# Substitutions in an antibody Fv directed at a Bacteroidota ribosome-associated protein

The site on this Bacteroidota ribosome-associated protein poses a problem of mixed chemistry. Nonpolar side chains lie among acidic and basic ones, so a binder must cover hydrophobic surface without burying unpaired charges. All structures and binding outcomes here are computed, and none is measured.

Target sequence: MQTFELEGHDFIELNKLLKIMQLVGSGGEAKQFIDEGLVQVNGQVEKQRRKKLRKGDKVLFEGGEVVIA

Starting Fv: VH: QVQLVQSGAEVKETGESLNISCKVSGNTSTIYLISWVRQMPGNGLEWMGRINPYFSITNYRPSFQGHVTISADKSTSTAYLQWRSLKASDTAMYYCARQVYTWVSRGTTSLYLAIWGQGTMVTVSS VL: EIVMTQSPLTLPVTPGAPASISCRSSQSLLEDDGYSDLDWYLQKPGQSPQLLIYLASKRASGVPDRFSGSGSGTDFTLKISRVEAEDVGVYYCMQTYFGNDFGQGTRLEIK

Here is the predicted structure of the unmutated complex.
């Protein structure tokens, strides 16, 4: 399990998190993964590309998990 | 202070294997991406590919897919660029670079190649 | 793969004069947040590349304000308002939208 630190910021958008973590190769791939329901936030399929992820949120995709801190 | 220290220059013959390294020092953060960039003699920069060491996810420029292998050892904070069989055309300077992110507005970030290694010169003779 | 095309490839400049370098991408680099994923790098003679501009227009830390970037989508420009001797080197644009691709480079020379 990997942790992403918000560093005092309120949130990070889901599509940006996926790109930063190189869980996708591009912004276009991030949109596709999210649109196809391949990403879960807090146990629920998330289809909002720019979903705001805040401290405590858990993102699950293709065998990986990131916790927002 | 984060530094990328690359392994030393290599002189090889065609057909030999090679593994060059890029050690990340001073960085203890949970997230980093390492890119490899080739510069052939007298030519510009070519992005070869990138690795996320934590998930072992790589993204290759298509022209390098299958020709090189990018890998990482998280326990030693080291990324690698590997050839199974060198060609004379592999003669080049090879850089590793760490992609870092920065906050550009609420909830949005950007990635860029902020920290570069010193380069590894690879010379392949036939 | 996104083709990045720079012009000119060689740019001789009189010290103190302005310089302008163009970069065009084969497809849009514009993200949903309104930023374009285009960076500029300088490789001084004998050195590793260094970041100058990210997101088309934002200066990296420590980069003098005589450097500015502009453009969006597919057409981008790097400007140096007053070229100094230390600015000699090769300038590269690079897209970060889909993998990474560099332009061919523009060699800035003092004439």

Binder residues are marked HC (heavy chain) or LC (light chain), and unmarked residues belong to the target. Numbering is sequential along each chain. Each design is built from and compared with the reference, the best design so far, which is initially the starting Fv.

## 1. HC positions 31 and 109

The variant with I to Y at HC position 31 and T to L at HC position 109 shows essentially unchanged predicted binding. In CDR-H1, HC Y31 keeps contact with M21 but trades F4 packing for a hydrogen bond to the T3 backbone. In CDR-H3, HC L109 reaches I12 as well as I20. HC R50 and HC I57 lose their hydrogen bonds to Q22, which may offset these gains. Neither substitution is kept.

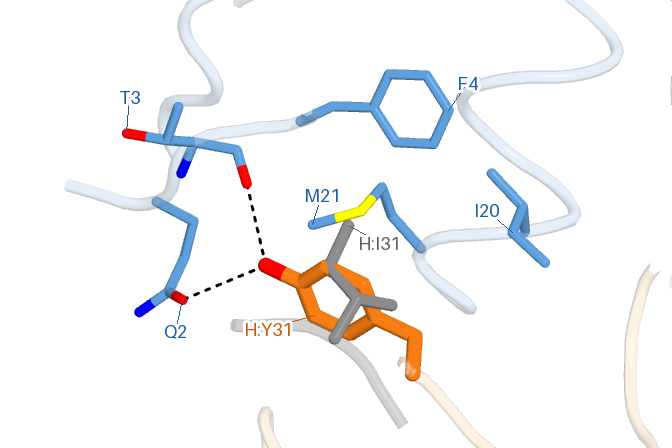
I to Y at HC position 31 near T3, F4 and M21, with the old side chain gray, the new one orange and target residues blue. Only one of the repeated predictions is pictured each time, with dashes for its possible hydrogen bonds; the description keeps to bonds found in a majority of the models.

## 2. HC positions 50 and 103, LC position 31

Combining R to Y at HC position 50, W to F at HC position 103 and E to S at LC position 31 gives a predicted loss in affinity. HC W103 lies against F4, L6, H9, F11 and I12 and hydrogen-bonds to E7. The smaller phenylalanine, which lacks the indole NH, retains only F4, L6 and H9. LC S31 forfeits the K19 salt bridge, while HC Y50 still engages Q22. The loss cannot be assigned to one substitution, and all are discarded.

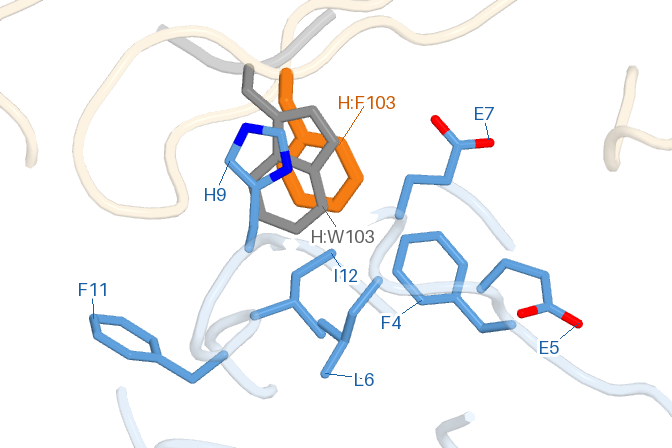
W to F at HC position 103, with F4, L6, E7, H9, F11 and I12.

## 3. HC position 107, LC position 33

G to P at HC position 107 with D to V at LC position 33 is predicted to leave the Fv binding less tightly. In the reference, HC G107 pairs backbone to backbone with E13, and LC D33 forms a salt bridge with K16. Proline has no amide hydrogen and valine no charge, so either could disrupt these interactions, but the variant cannot be placed reliably enough to tell. The reference stands.

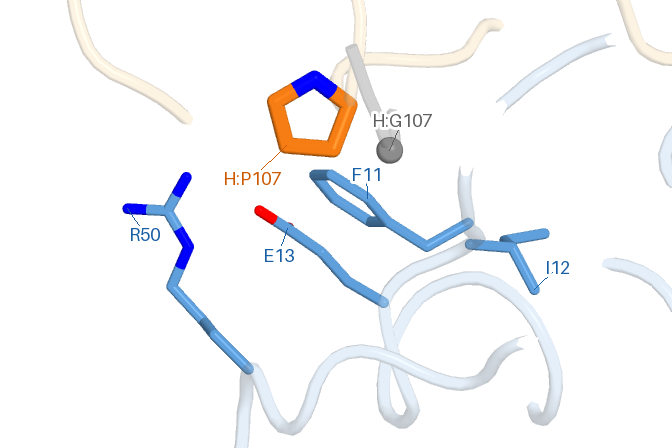
G to P at HC position 107, laid onto the earlier design's pose, near F11, I12 and E13.

## 4. HC position 57, LC positions 33 and 98

With I to R at HC position 57, D to W at LC position 33 and F to Y at LC position 98, modeled binding is roughly maintained. HC R57 exchanges a Q22 hydrogen bond for one to the L23 backbone and forms a salt bridge with E62. LC Y98 adds G25 contact and a hydrogen bond to E29. LC W33 rests against K16 in place of the salt bridge. Gains and losses may cancel, and nothing is carried forward.

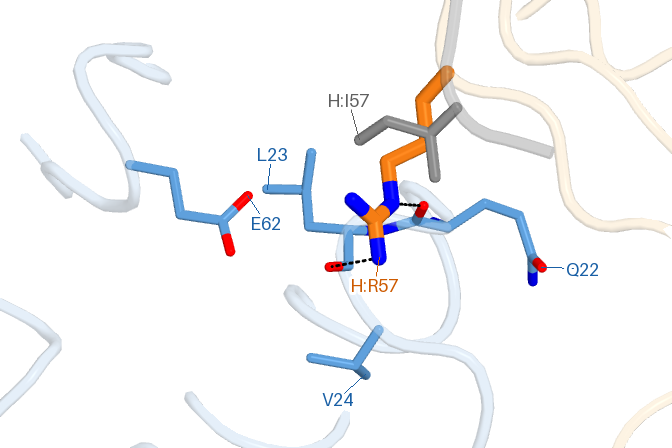
I to R at HC position 57, with Q22, L23, V24 and E62.

## 5. HC position 52, LC positions 97 and 98

When N to I at HC position 52, Y to L at LC position 97 and F to S at LC position 98 are modeled together, the complex is destabilized. Isoleucine cannot reproduce the hydrogen bond from the HC N52 side chain to the M21 backbone. The CDR-L3 substitutions remove aromatic rings near S26, although LC Y97 only grazes the target. The variant's orientation is uncertain, so the cause is unresolved, and the set is dropped.

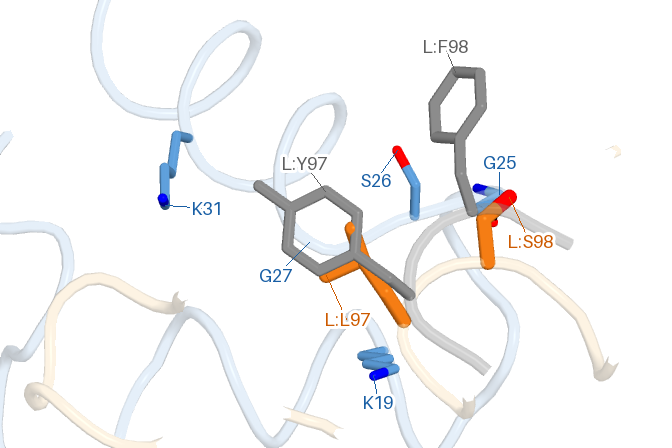
Y to L at LC position 97 and F to S at LC position 98, near K19, G25, S26, G27 and K31.

## 6. HC position 107, LC position 97

With G to L at HC position 107 and Y to W at LC position 97, predicted binding is weaker than for the reference. Both add bulk, one beside E13 and the other near K19, S26 and G27. Crowding is possible, but no dependable binding geometry emerges to show it. Neither is retained.

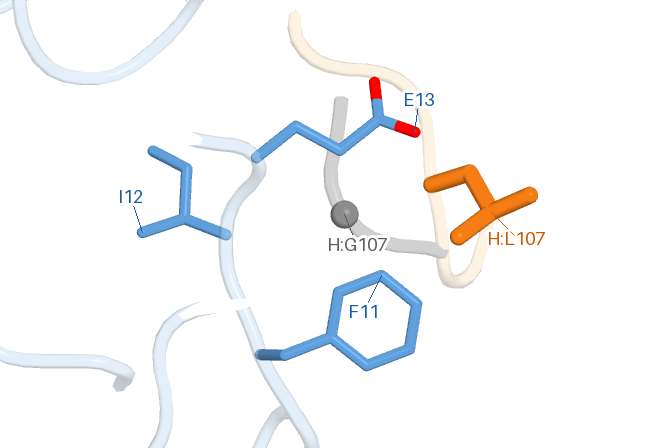
G to L at HC position 107, with F11, I12 and E13.

## 7. HC position 52

The variant with N to M at HC position 52 shows reduced predicted binding and is set aside. As in design 5, a nonpolar residue replaces the CDR-H2 amide that bonds to the M21 backbone, and the complex becomes poorly defined. Here the substitution acts alone, suggesting that this position needs a compact hydrogen-bonding group.

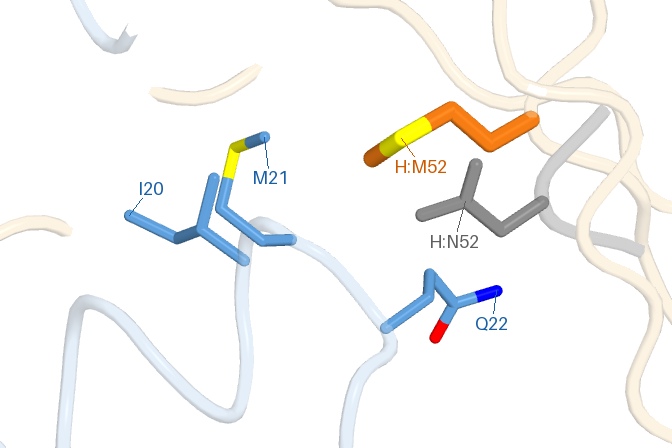
N to M at HC position 52, with I20, M21 and Q22.

## 8. LC position 98

F to S at LC position 98 makes no real difference to computed affinity and is not adopted. Packing against S26 gives way to faint contact with G25 and S26. Both serine and the tyrosine of design 4 appear tolerated, so the loss in design 5 more likely involves its other substitutions.

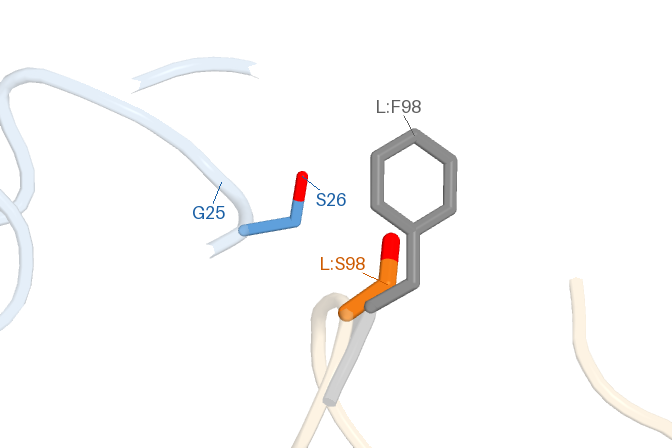
F to S at LC position 98, with G25 and S26.

## 9. LC position 33

D to I at LC position 33 is expected to leave the Fv binding less tightly. Isoleucine loses the K16 salt bridge and hardly reaches the lysine. LC E31 pairs with K16 instead, while backbone hydrogen bonds from HC R50 and HC I57 to Q22 disappear. Together with designs 3 and 4, this suggests that short, branched hydrophobes serve K16 poorly, whereas a broad ring may partly substitute for the charge. The aspartate stays.

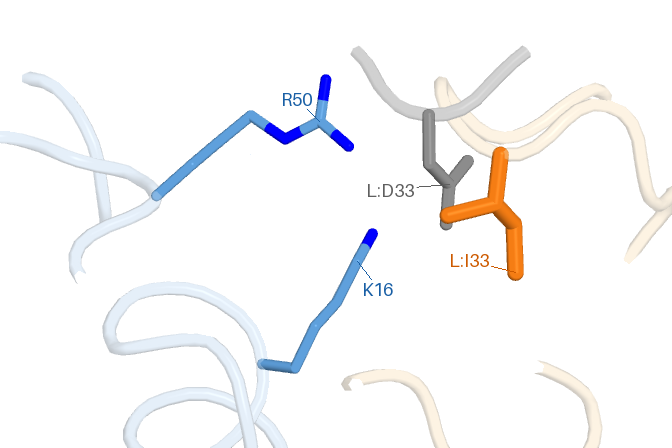
D to I at LC position 33, with the target's K16 and R50.

## 10. HC positions 107 and 111, LC position 99

With G to M at HC position 107, L to I at HC position 111 and G to R at LC position 99, predicted binding is about maintained. HC M107 loses the E13 backbone bond, HC I111 withdraws from K19 and I20, and LC R99, like the glycine, merely brushes G25. HC F55 gains G64 but loses M21. These contacts do not explain the neutral result, although it indicates that glycine is not indispensable at HC position 107. The reference is unchanged.

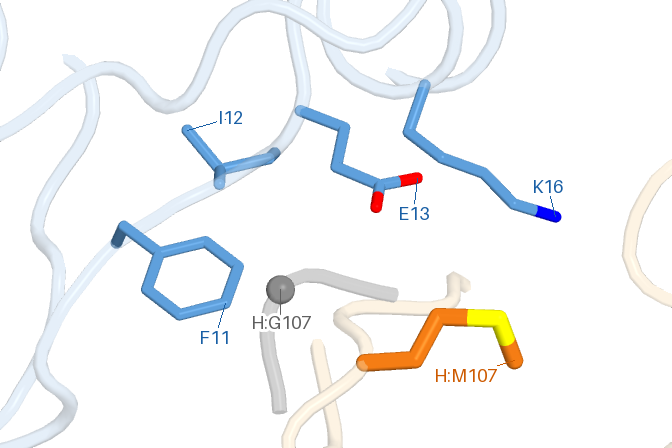
G to M at HC position 107, with F11, I12, E13 and K16.

## 11. HC position 109, LC position 32

Modeling T to S at HC position 109 with D to T at LC position 32 yields a less stable complex. Serine lacks the threonine methyl group and no longer contacts I20, which leucine still does in design 1. LC T32 gives up the aspartate's marginal contact with the target's basic K31, R49 and R50. Lost packing or lost electrostatic attraction could be responsible, and both substitutions are dropped.

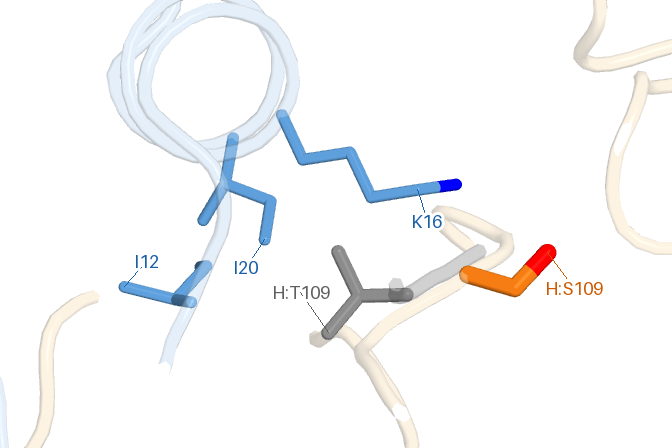
T to S at HC position 109, with I12, K16 and I20.

## 12. HC position 106, LC positions 30 and 37

With R to E at HC position 106, L to V at LC position 30 and D to E at LC position 37, predicted binding is stronger than for the reference. The longer LC E37 bridges both K16 and K19, where aspartate reaches only K19. LC E31 shifts from K19 to K31, and LC D32 settles against the target's R50, although neither residue at LC position 30 makes steady contact. HC E106 keeps F11 packing and bonds to the D10 backbone, but replaces the D10 salt bridge with neighboring like charges. Better pairing in CDR-L1 plausibly outweighs that cost, though no substitution is isolated. This design becomes the reference.

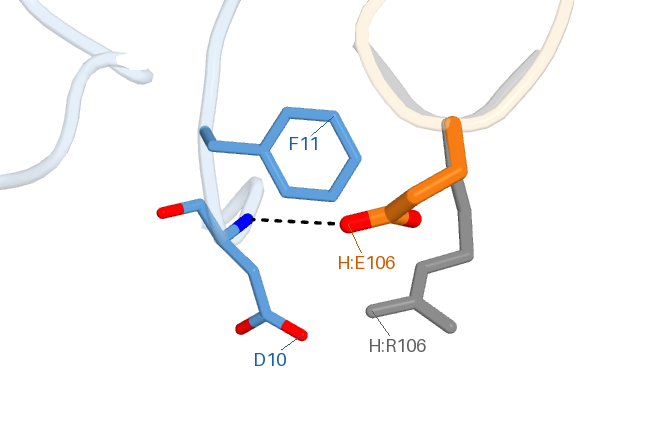
R to E at HC position 106, with D10 and F11.

## 13. HC positions 108 and 110

The variant with T to S at HC position 108 and S to A at HC position 110 shows improved predicted binding. HC S108 hydrogen-bonds to E13, which the threonine only skims, and the HC T109 backbone gains a bond to K16 as HC E106 loses its bond to D10. Neither serine nor alanine at HC position 110 holds a target contact, so any effect there is probably indirect. Both substitutions enter the reference.

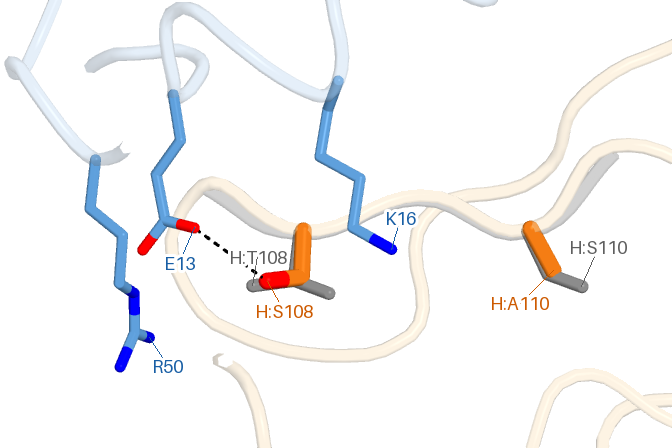
T to S at HC position 108 and S to A at HC position 110, with the target's E13, K16 and R50.

## 14. HC positions 51 and 108

I to R at HC position 51 with S to Y at HC position 108 gives a predicted drop in affinity. HC Y108 lies against K16, but the HC S108 bond to E13 and the HC T109 bond to K16 vanish, and LC D33 approaches the like-charged E13. HC R51 loses the isoleucine's slight Q22 contact, and nearby backbone bonds to Q22 also go. Either substitution may disturb its loop, and neither is kept.

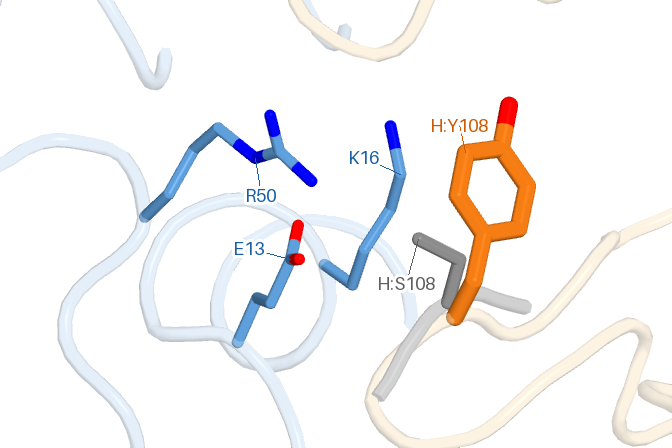
S to Y at HC position 108, with the target's E13, K16 and R50.

## 15. HC position 30

T to R at HC position 30 is predicted to leave the Fv binding more tightly. A backbone hydrogen bond to Q2 is replaced by a salt bridge with E7, and HC I31 gains packing against Q2. The long, basic side chain appears to suit this acidic loop residue well enough to outweigh some lost contact with Q22. The substitution is retained.

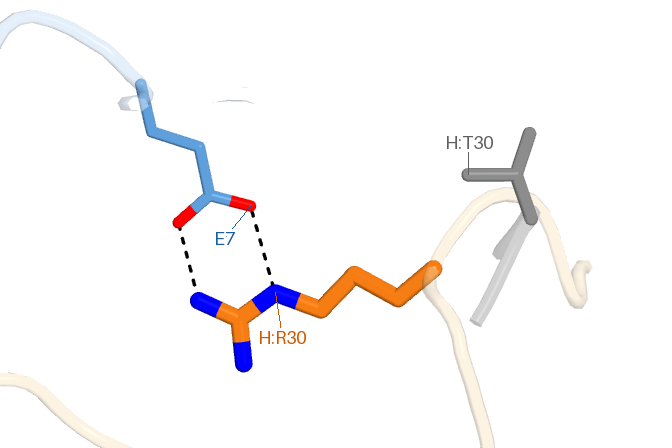
T to R at HC position 30, with E7.

## Final design and requirements of the site

Design 15 is the best overall, with a confidently modeled interface and far better predicted binding than the starting Fv. It carries HC R30, HC E106, HC S108, HC A110, LC V30 and LC E37.

Final Fv: VH: QVQLVQSGAEVKETGESLNISCKVSGNTSRIYLISWVRQMPGNGLEWMGRINPYFSITNYRPSFQGHVTISADKSTSTAYLQWRSLKASDTAMYYCARQVYTWVSEGSTALYLAIWGQGTMVTVSS VL: EIVMTQSPLTLPVTPGAPASISCRSSQSLVEDDGYSELDWYLQKPGQSPQLLIYLASKRASGVPDRFSGSGSGTDFTLKISRVEAEDVGVYYCMQTYFGNDFGQGTRLEIK

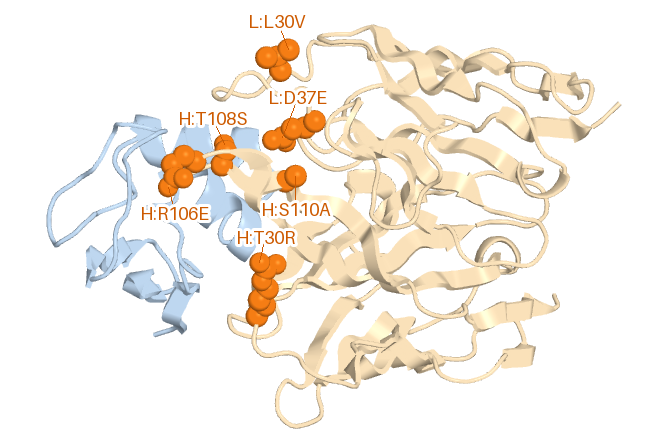
The whole final complex, with the target pale blue, the binder pale orange and side chains that differ from the start as orange spheres.

The predictions favor nonpolar coverage from the heavy chain. HC W103 spans F4, L6, H9 and I12 while bonding to E7, HC I31 and HC F55 cover M21, and HC Y101 and HC T109 meet I20. Polar groups flank this packing, with HC N52 at the M21 backbone, HC R50 and HC N59 at Q22, and the HC G107 backbone at E13.

They also favor matched charges: arginine at HC position 30 for E7, and acids at LC positions 31, 32, 33 and 37 for K16, K19, K31 and R49. Serine is favored at HC position 108, although its E13 bond is not evident in the final model. LC position 98 appears permissive.

The clearest substitutions to avoid are nonpolar residues at HC position 52 and short, branched hydrophobes at LC position 33. Shrinking HC W103 or HC T109, adding bulk at HC position 108, and placing proline or leucine at HC position 107 are disfavored less certainly, because each is tested only in combination.